The target is the toxin component of a Fic family toxin-antitoxin system from Streptomycetaceae, or possibly one domain of it.

Target sequence: MDPHIDVSWILQVAELAGAGDPAPDDYGVPVAACARHRAELLEQPVYDGPYTRAAALVHTLGRCRWLEHSNLAVAAATGVMYLEASGITVKPAHEHATALRDLLLTPACTARDIASLLRTWPTT

The binder is a 116-residue nanobody, starting from this sequence: EVQLVESGGGLVQPGRSLTLSCAASGFTIGNFILGWYRQAPGKQRELVAAIFADFTSYADSVKGRFTISRDNAKNSIYLQMNSLRPEDTALYYCAAISVLRGLKYWGQGTQVTVSS

Both chains are numbered sequentially, without an antibody scheme. The target's site is mostly helical, with nonpolar residues such as V13, L16, A17, A76, A77, V80 and M81, polar ones such as E84, H94 and R101, and loops that include A19 and V90.

Every structure and outcome here is computed, and none comes from a measurement. Each mutant is compared with the parent, meaning the best design so far.

## Mutant 1: N31V

The starting nanobody has no reliable placement on the target, so the partners of N31 in CDR1 are unknown. Would you label N31V a gain, a loss or neutral for predicted binding?

Result: A loss. Valine replaces a polar amide with a branched hydrocarbon, but the mutant is also unplaced, so no contact explains the drop.

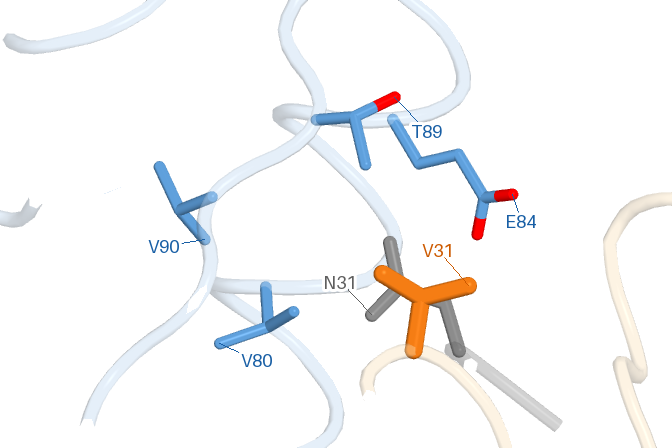
N31V with target V80, E84, T89 and V90, showing the old side chain in gray, the new one in orange and target residues in blue. Throughout, dashed lines are the polar contacts of just the one model drawn; the description keeps to bonds found in a majority of the models.

## Mutant 2: T56V

T56 lies in CDR2, its contacts likewise unknown. Is T56V predicted to bind worse than the parent?

Result: Yes, worse. The swap trades a hydroxyl for a methyl group. With the binding mode still uncertain, the cause is unclear.

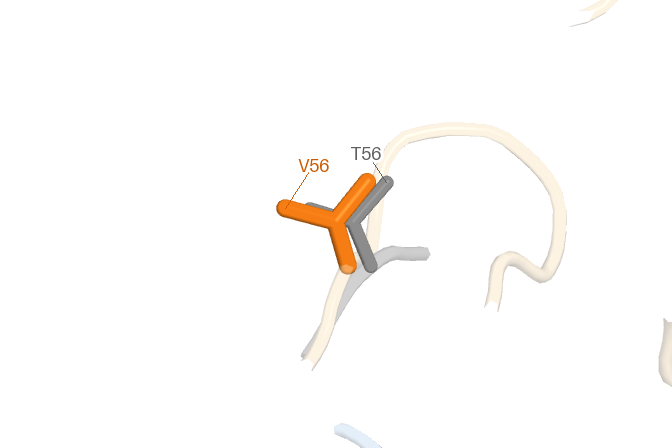
T56V, with no target residue near enough to draw.

## Mutant 3: A50F

A50 is a small CDR2 residue with no assignable partner in this parent. Is the bulkier A50F expected to bind the target worse?

Result: Yes, worse. The added ring does not settle the nanobody into place, and there are no dependable contacts to interpret.

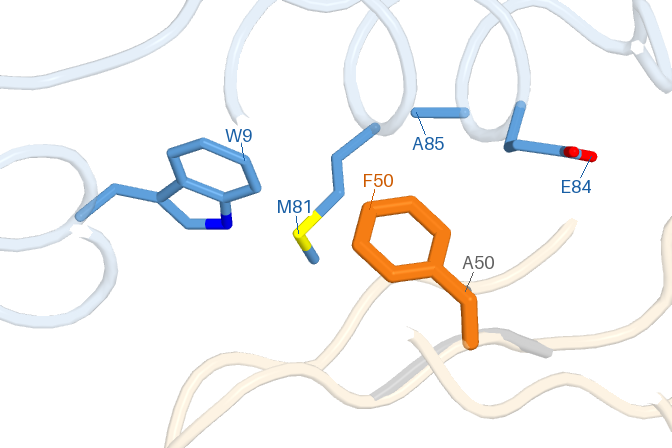
A50F with target W9, M81, E84 and A85, the old binder overlaid on the new pose.

## Mutant 4: Y58F

Y58F removes the hydroxyl from a CDR2 tyrosine whose partners are undetermined. Is this neutral as far as predicted binding goes?

Result: No, it is detrimental. The hydroxyl may be useful, but the complex is too uncertain to show how.

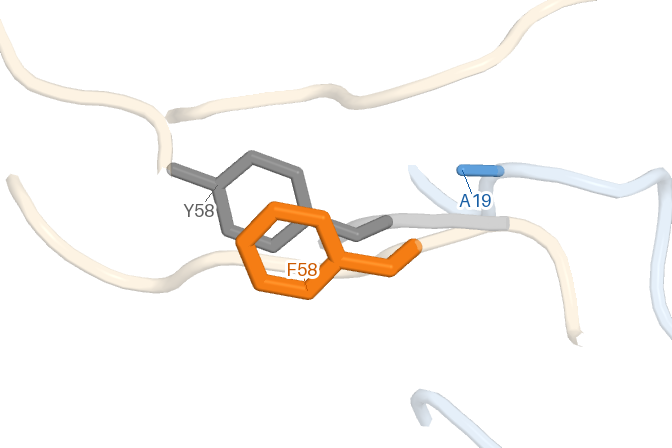
Y58F with target A19.

## Mutant 5: L100A

Binder L100 sits in CDR3, also without known contacts. Suppose L100A is introduced: what happens to predicted binding?

Result: It improves greatly, and this mutant becomes the parent. The nanobody now takes a well-defined position, with its A100 against target M81 and E84. Leucine is plausibly too large here, whereas a methyl group lets the loop sit close to the helix.

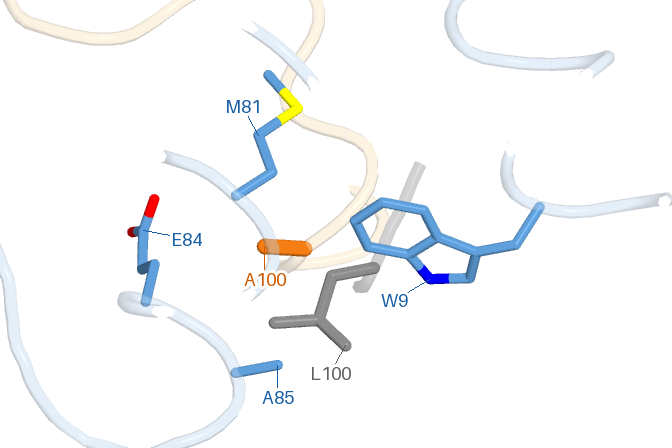
L100A with target W9, M81, E84 and A85.

## Mutant 6: K104H

K104 in CDR3 makes no consistent contact with the target. Is K104H a predicted gain, a loss or neutral?

Result: A gain, carried forward alongside L100A. Histidine has no regular partner either, so the contacts do not explain it. An indirect effect through loop shape or charge is possible.

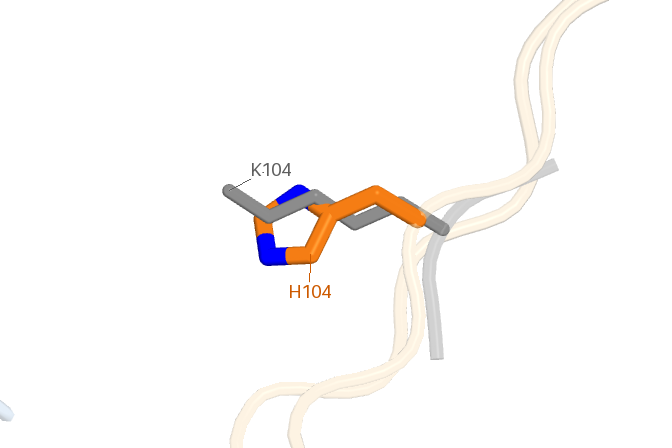
K104H, with no target residue close enough to show.

## Mutant 7: R101H

Binder R101 in CDR3 forms a salt bridge with target E84. Is R101H computed to be a worse binder than the parent?

Result: No, they are comparable, and the parent stays. Histidine only grazes E84, and binder A100 loses its own contact with that residue. The salt bridge seems to add little, perhaps because water competes for both charges.

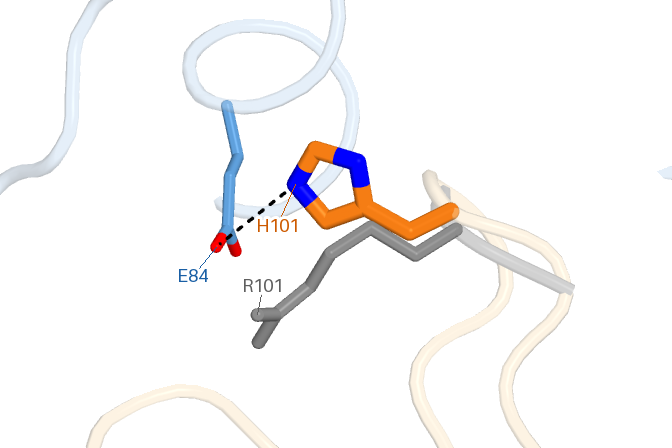
R101H with target E84.

## Mutant 8: I33V

I33 in CDR1 nestles among target V13, L16, A17 and M81. Is I33V, one carbon smaller, expected to bind worse?

Result: Yes, much worse. Valine keeps L16 and A17 but no longer reaches V13 or M81. Isoleucine's extra length probably fills a nonpolar space between the helices.

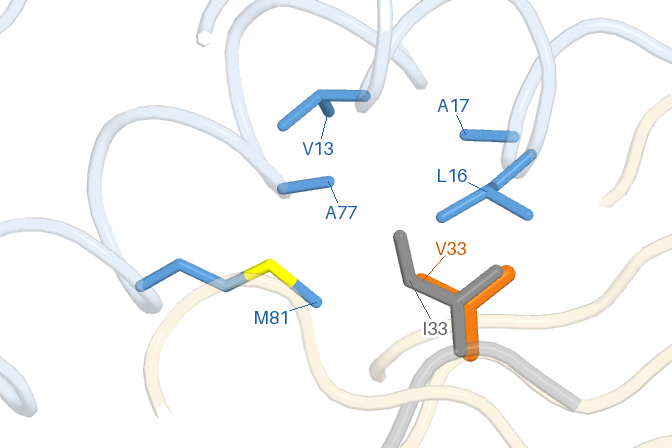
I33V with target V13, L16, A17, A77 and M81.

## Mutant 9: F52K

The ring of F52 in CDR2 rests on target A76, A77, V80 and M81. Is F52K neutral for predicted binding?

Result: No, it is highly detrimental, and the nanobody loses its defined placement. Lysine likely fails because it removes a broad hydrophobic face and brings a charge to an oily patch.

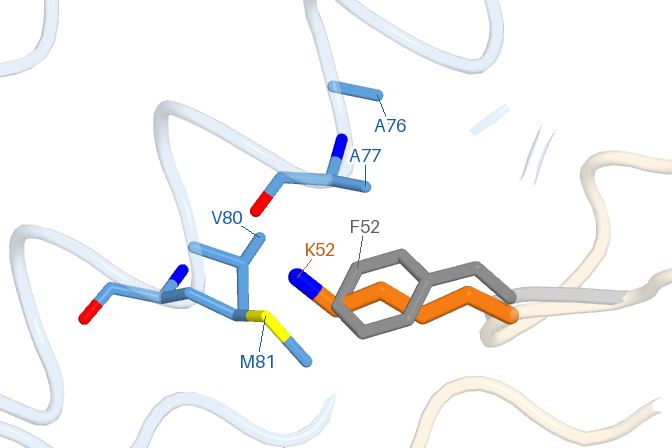
F52K overlaid on the parent's pose, with target A76, A77, V80 and M81.

## Mutant 10: A50W

In the current parent, A50 of CDR2 touches target A17. Suppose it becomes tryptophan: how does modelled binding respond?

Result: It weakens sharply, and no dependable binding mode remains. Together with A50F, this suggests that the target comes too close here to leave room for an aromatic ring.

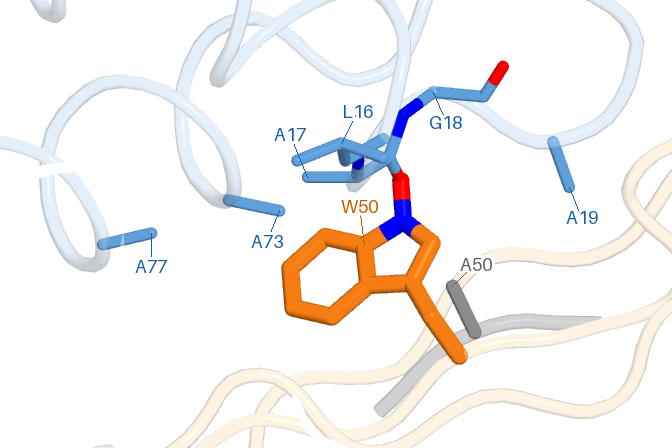
A50W with target L16, A17, G18, A19, A73 and A77.

## Mutant 11: N31D

N31 of CDR1 now lies against target V80 and hydrogen-bonds to the backbone of V90. Would you call N31D a predicted gain, a loss or neutral?

Result: A large loss. Aspartate gives up those contacts and puts a negative charge near target E84. Its shape resembles asparagine's, so charge repulsion and the missing hydrogen-bond donor are the likely causes.

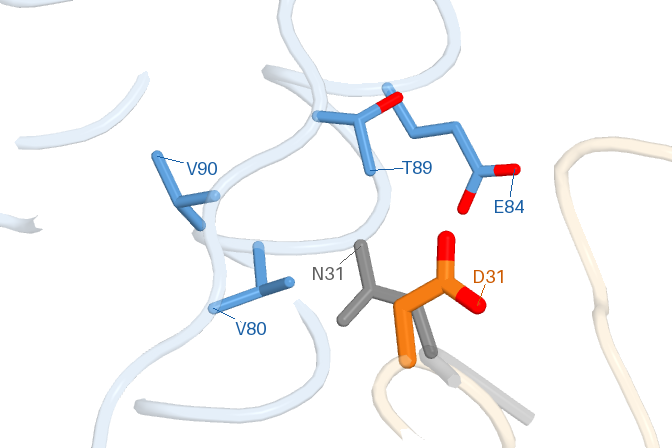
N31D with target V80, E84, T89 and V90.

## Mutant 12: F55Y

F55 in CDR2 contacts the target's A73, A76, A97 and L100. Does F55Y fall below the parent in predicted binding?

Result: Yes, far below. Tyrosine keeps the alanine contacts and adds a hydrogen bond to the backbone of target A97, but loses target L100. Binder A100 also parts from target E84. Accommodating the hydroxyl may shift the nanobody at a cost the new bond cannot repay.

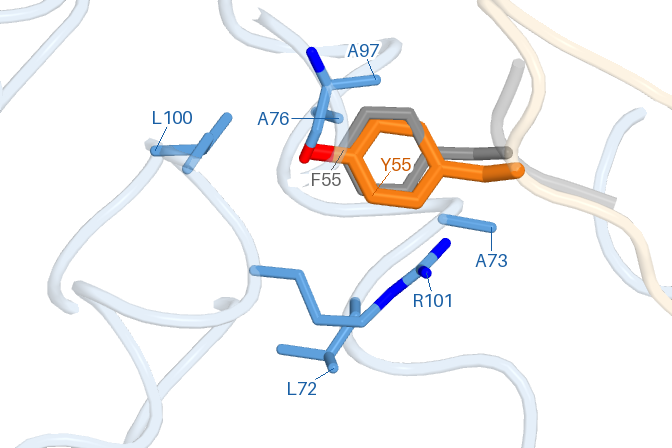
F55Y with target L72, A73, A76, A97, L100 and R101.

## Mutant 13: I97S

Binder I97 in CDR3 leans on target L16. Is the smaller, more polar I97S expected to bind worse?

Result: No, much better, and it joins L100A and K104H in the parent. Serine still touches L16, while binder I33 gains contact with target A77. Removing bulk may let the neighboring hydrophobic surfaces close more snugly.

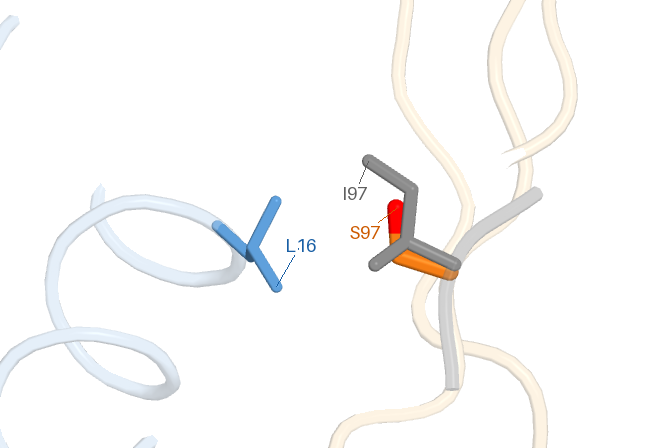
I97S with target L16.

## Mutant 14: I33K

I33 of CDR1 now meets target V13, L16, A17, A77 and M81. Is I33K a neutral swap for computed binding?

Result: No, it is severely detrimental, and the nanobody's position becomes uncertain. Lysine has length, but its charge probably cannot be buried among these residues. Taken with I33V, this suggests a need for both reach and nonpolar character.

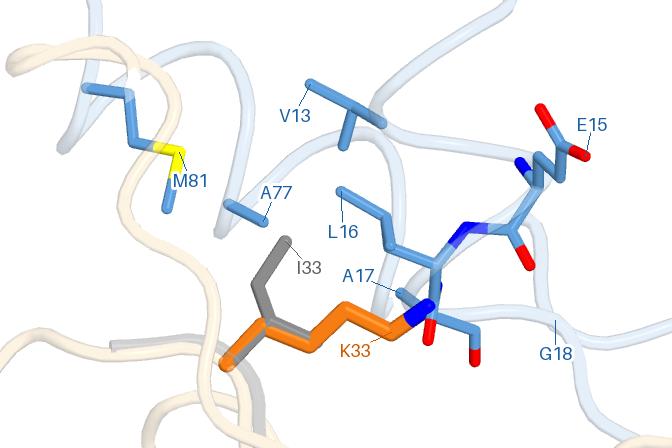
I33K overlaid on the parent's pose, with target V13, E15, L16, A17, G18, A77 and M81.

## Mutant 15: N31D with S97

In the parent carrying I97S, binder N31 still touches target V80 and bonds to the V90 backbone. Suppose N31D is made here: what is the predicted effect?

Result: Binding is expected to weaken, though less steeply than before. Aspartate again sits near the like charge of target E84. Binder A100 picks up target A85, apparently too little to compensate.

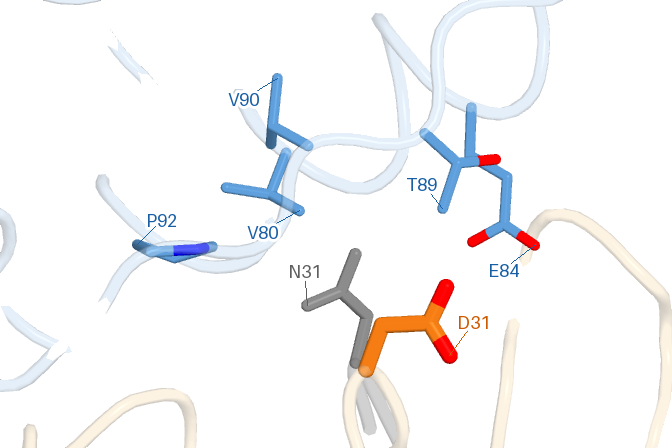
N31D with target V80, E84, T89, V90 and P92.

## Mutant 16: R101H with S97

Binder R101 now lies along target E84 as well as pairing with its charge. In this setting, is R101H a predicted gain, a loss or neutral?

Result: Neutral, so arginine stays. Histidine makes only glancing contact with E84. The same outcome in two parents strengthens the inference that this salt bridge is dispensable.

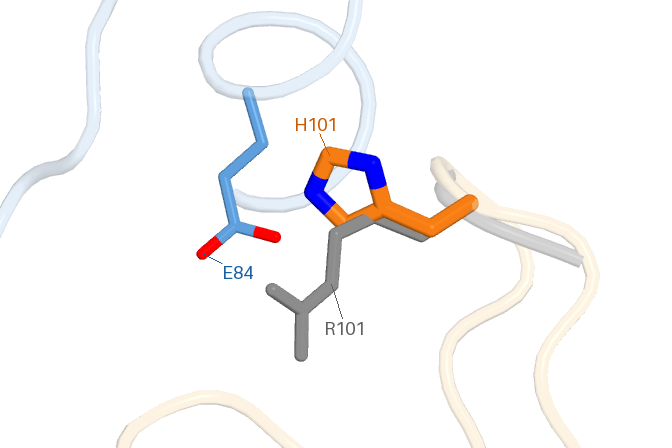
R101H beside target E84.

## Mutant 17: F55M

F55 of CDR2 now sits against the target's L72, A73, A76, A97 and R101. Is F55M predicted to bind worse than the parent?

Result: No, about equally, and phenylalanine is retained. Methionine reaches the same residues. Given the outcome with tyrosine, a well-fitting nonpolar side chain appears to matter more than a ring. Elsewhere, binder L47 loses contact with target L16 without an evident net cost.

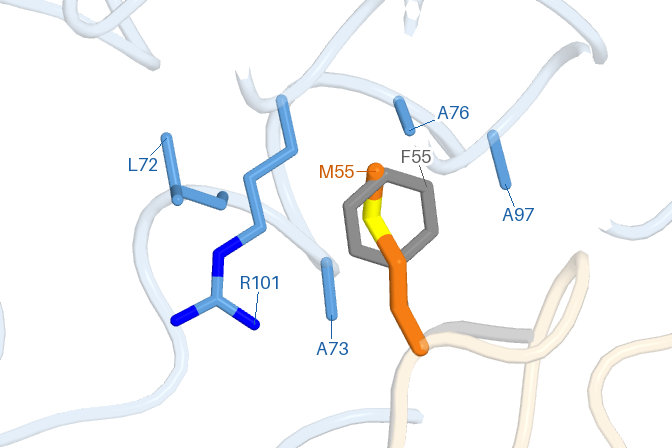
F55M with target L72, A73, A76, A97 and R101.

## What the target wants from a binder

The best design carries I97S, L100A and K104H. Its predicted binding is far better than that of the starting nanobody, and its interface is modelled with confidence.

Final sequence: EVQLVESGGGLVQPGRSLTLSCAASGFTIGNFILGWYRQAPGKQRELVAAIFADFTSYADSVKGRFTISRDNAKNSIYLQMNSLRPEDTALYYCAASSVARGLHYWGQGTQVTVSS

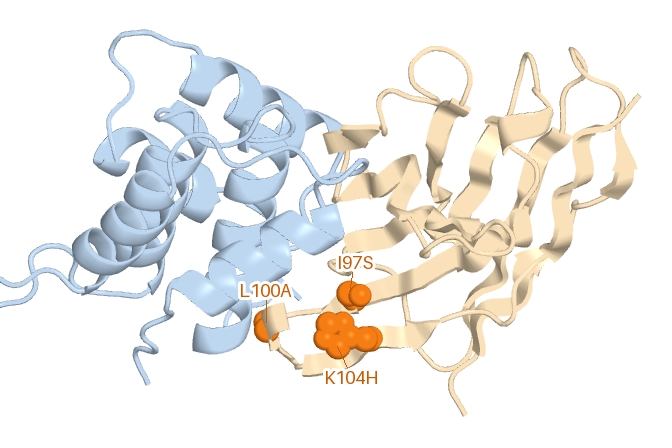
The whole final complex, with the target in pale blue, the binder in pale orange and side chains that differ from the start as orange spheres.

The predictions favor a closely fitted hydrophobic core. Binder I33 spans target V13, L16, A17, A77 and M81, and does much better than valine or lysine. Binder F52 covers target A76, A77 and V80, while position 55 accepts phenylalanine or methionine. Binder V99 adds contact with target W9, Q12, V13 and M81, although no swap tests it.

Around that core, they favor small side chains on the binder: alanine at 50, serine at 97 and alanine at 100. Histidine is preferred to lysine at 104, for reasons the contacts leave open.

Among polar contacts, they favor asparagine at binder position 31, where a neutral amide can bond to the backbone of target V90. The model also shows untested hydrogen bonds from binder D54 to target H94 and R101, from binder S57 to the backbone of target A19 and A17, and between the backbones of framework L47 and target G20. The salt bridge from binder R101 appears optional.

The predictions argue against charge at binder positions 33 and 52, bulk at 50, 97 and 100, a tyrosine hydroxyl at 55, and an acidic side chain at 31 beside target E84.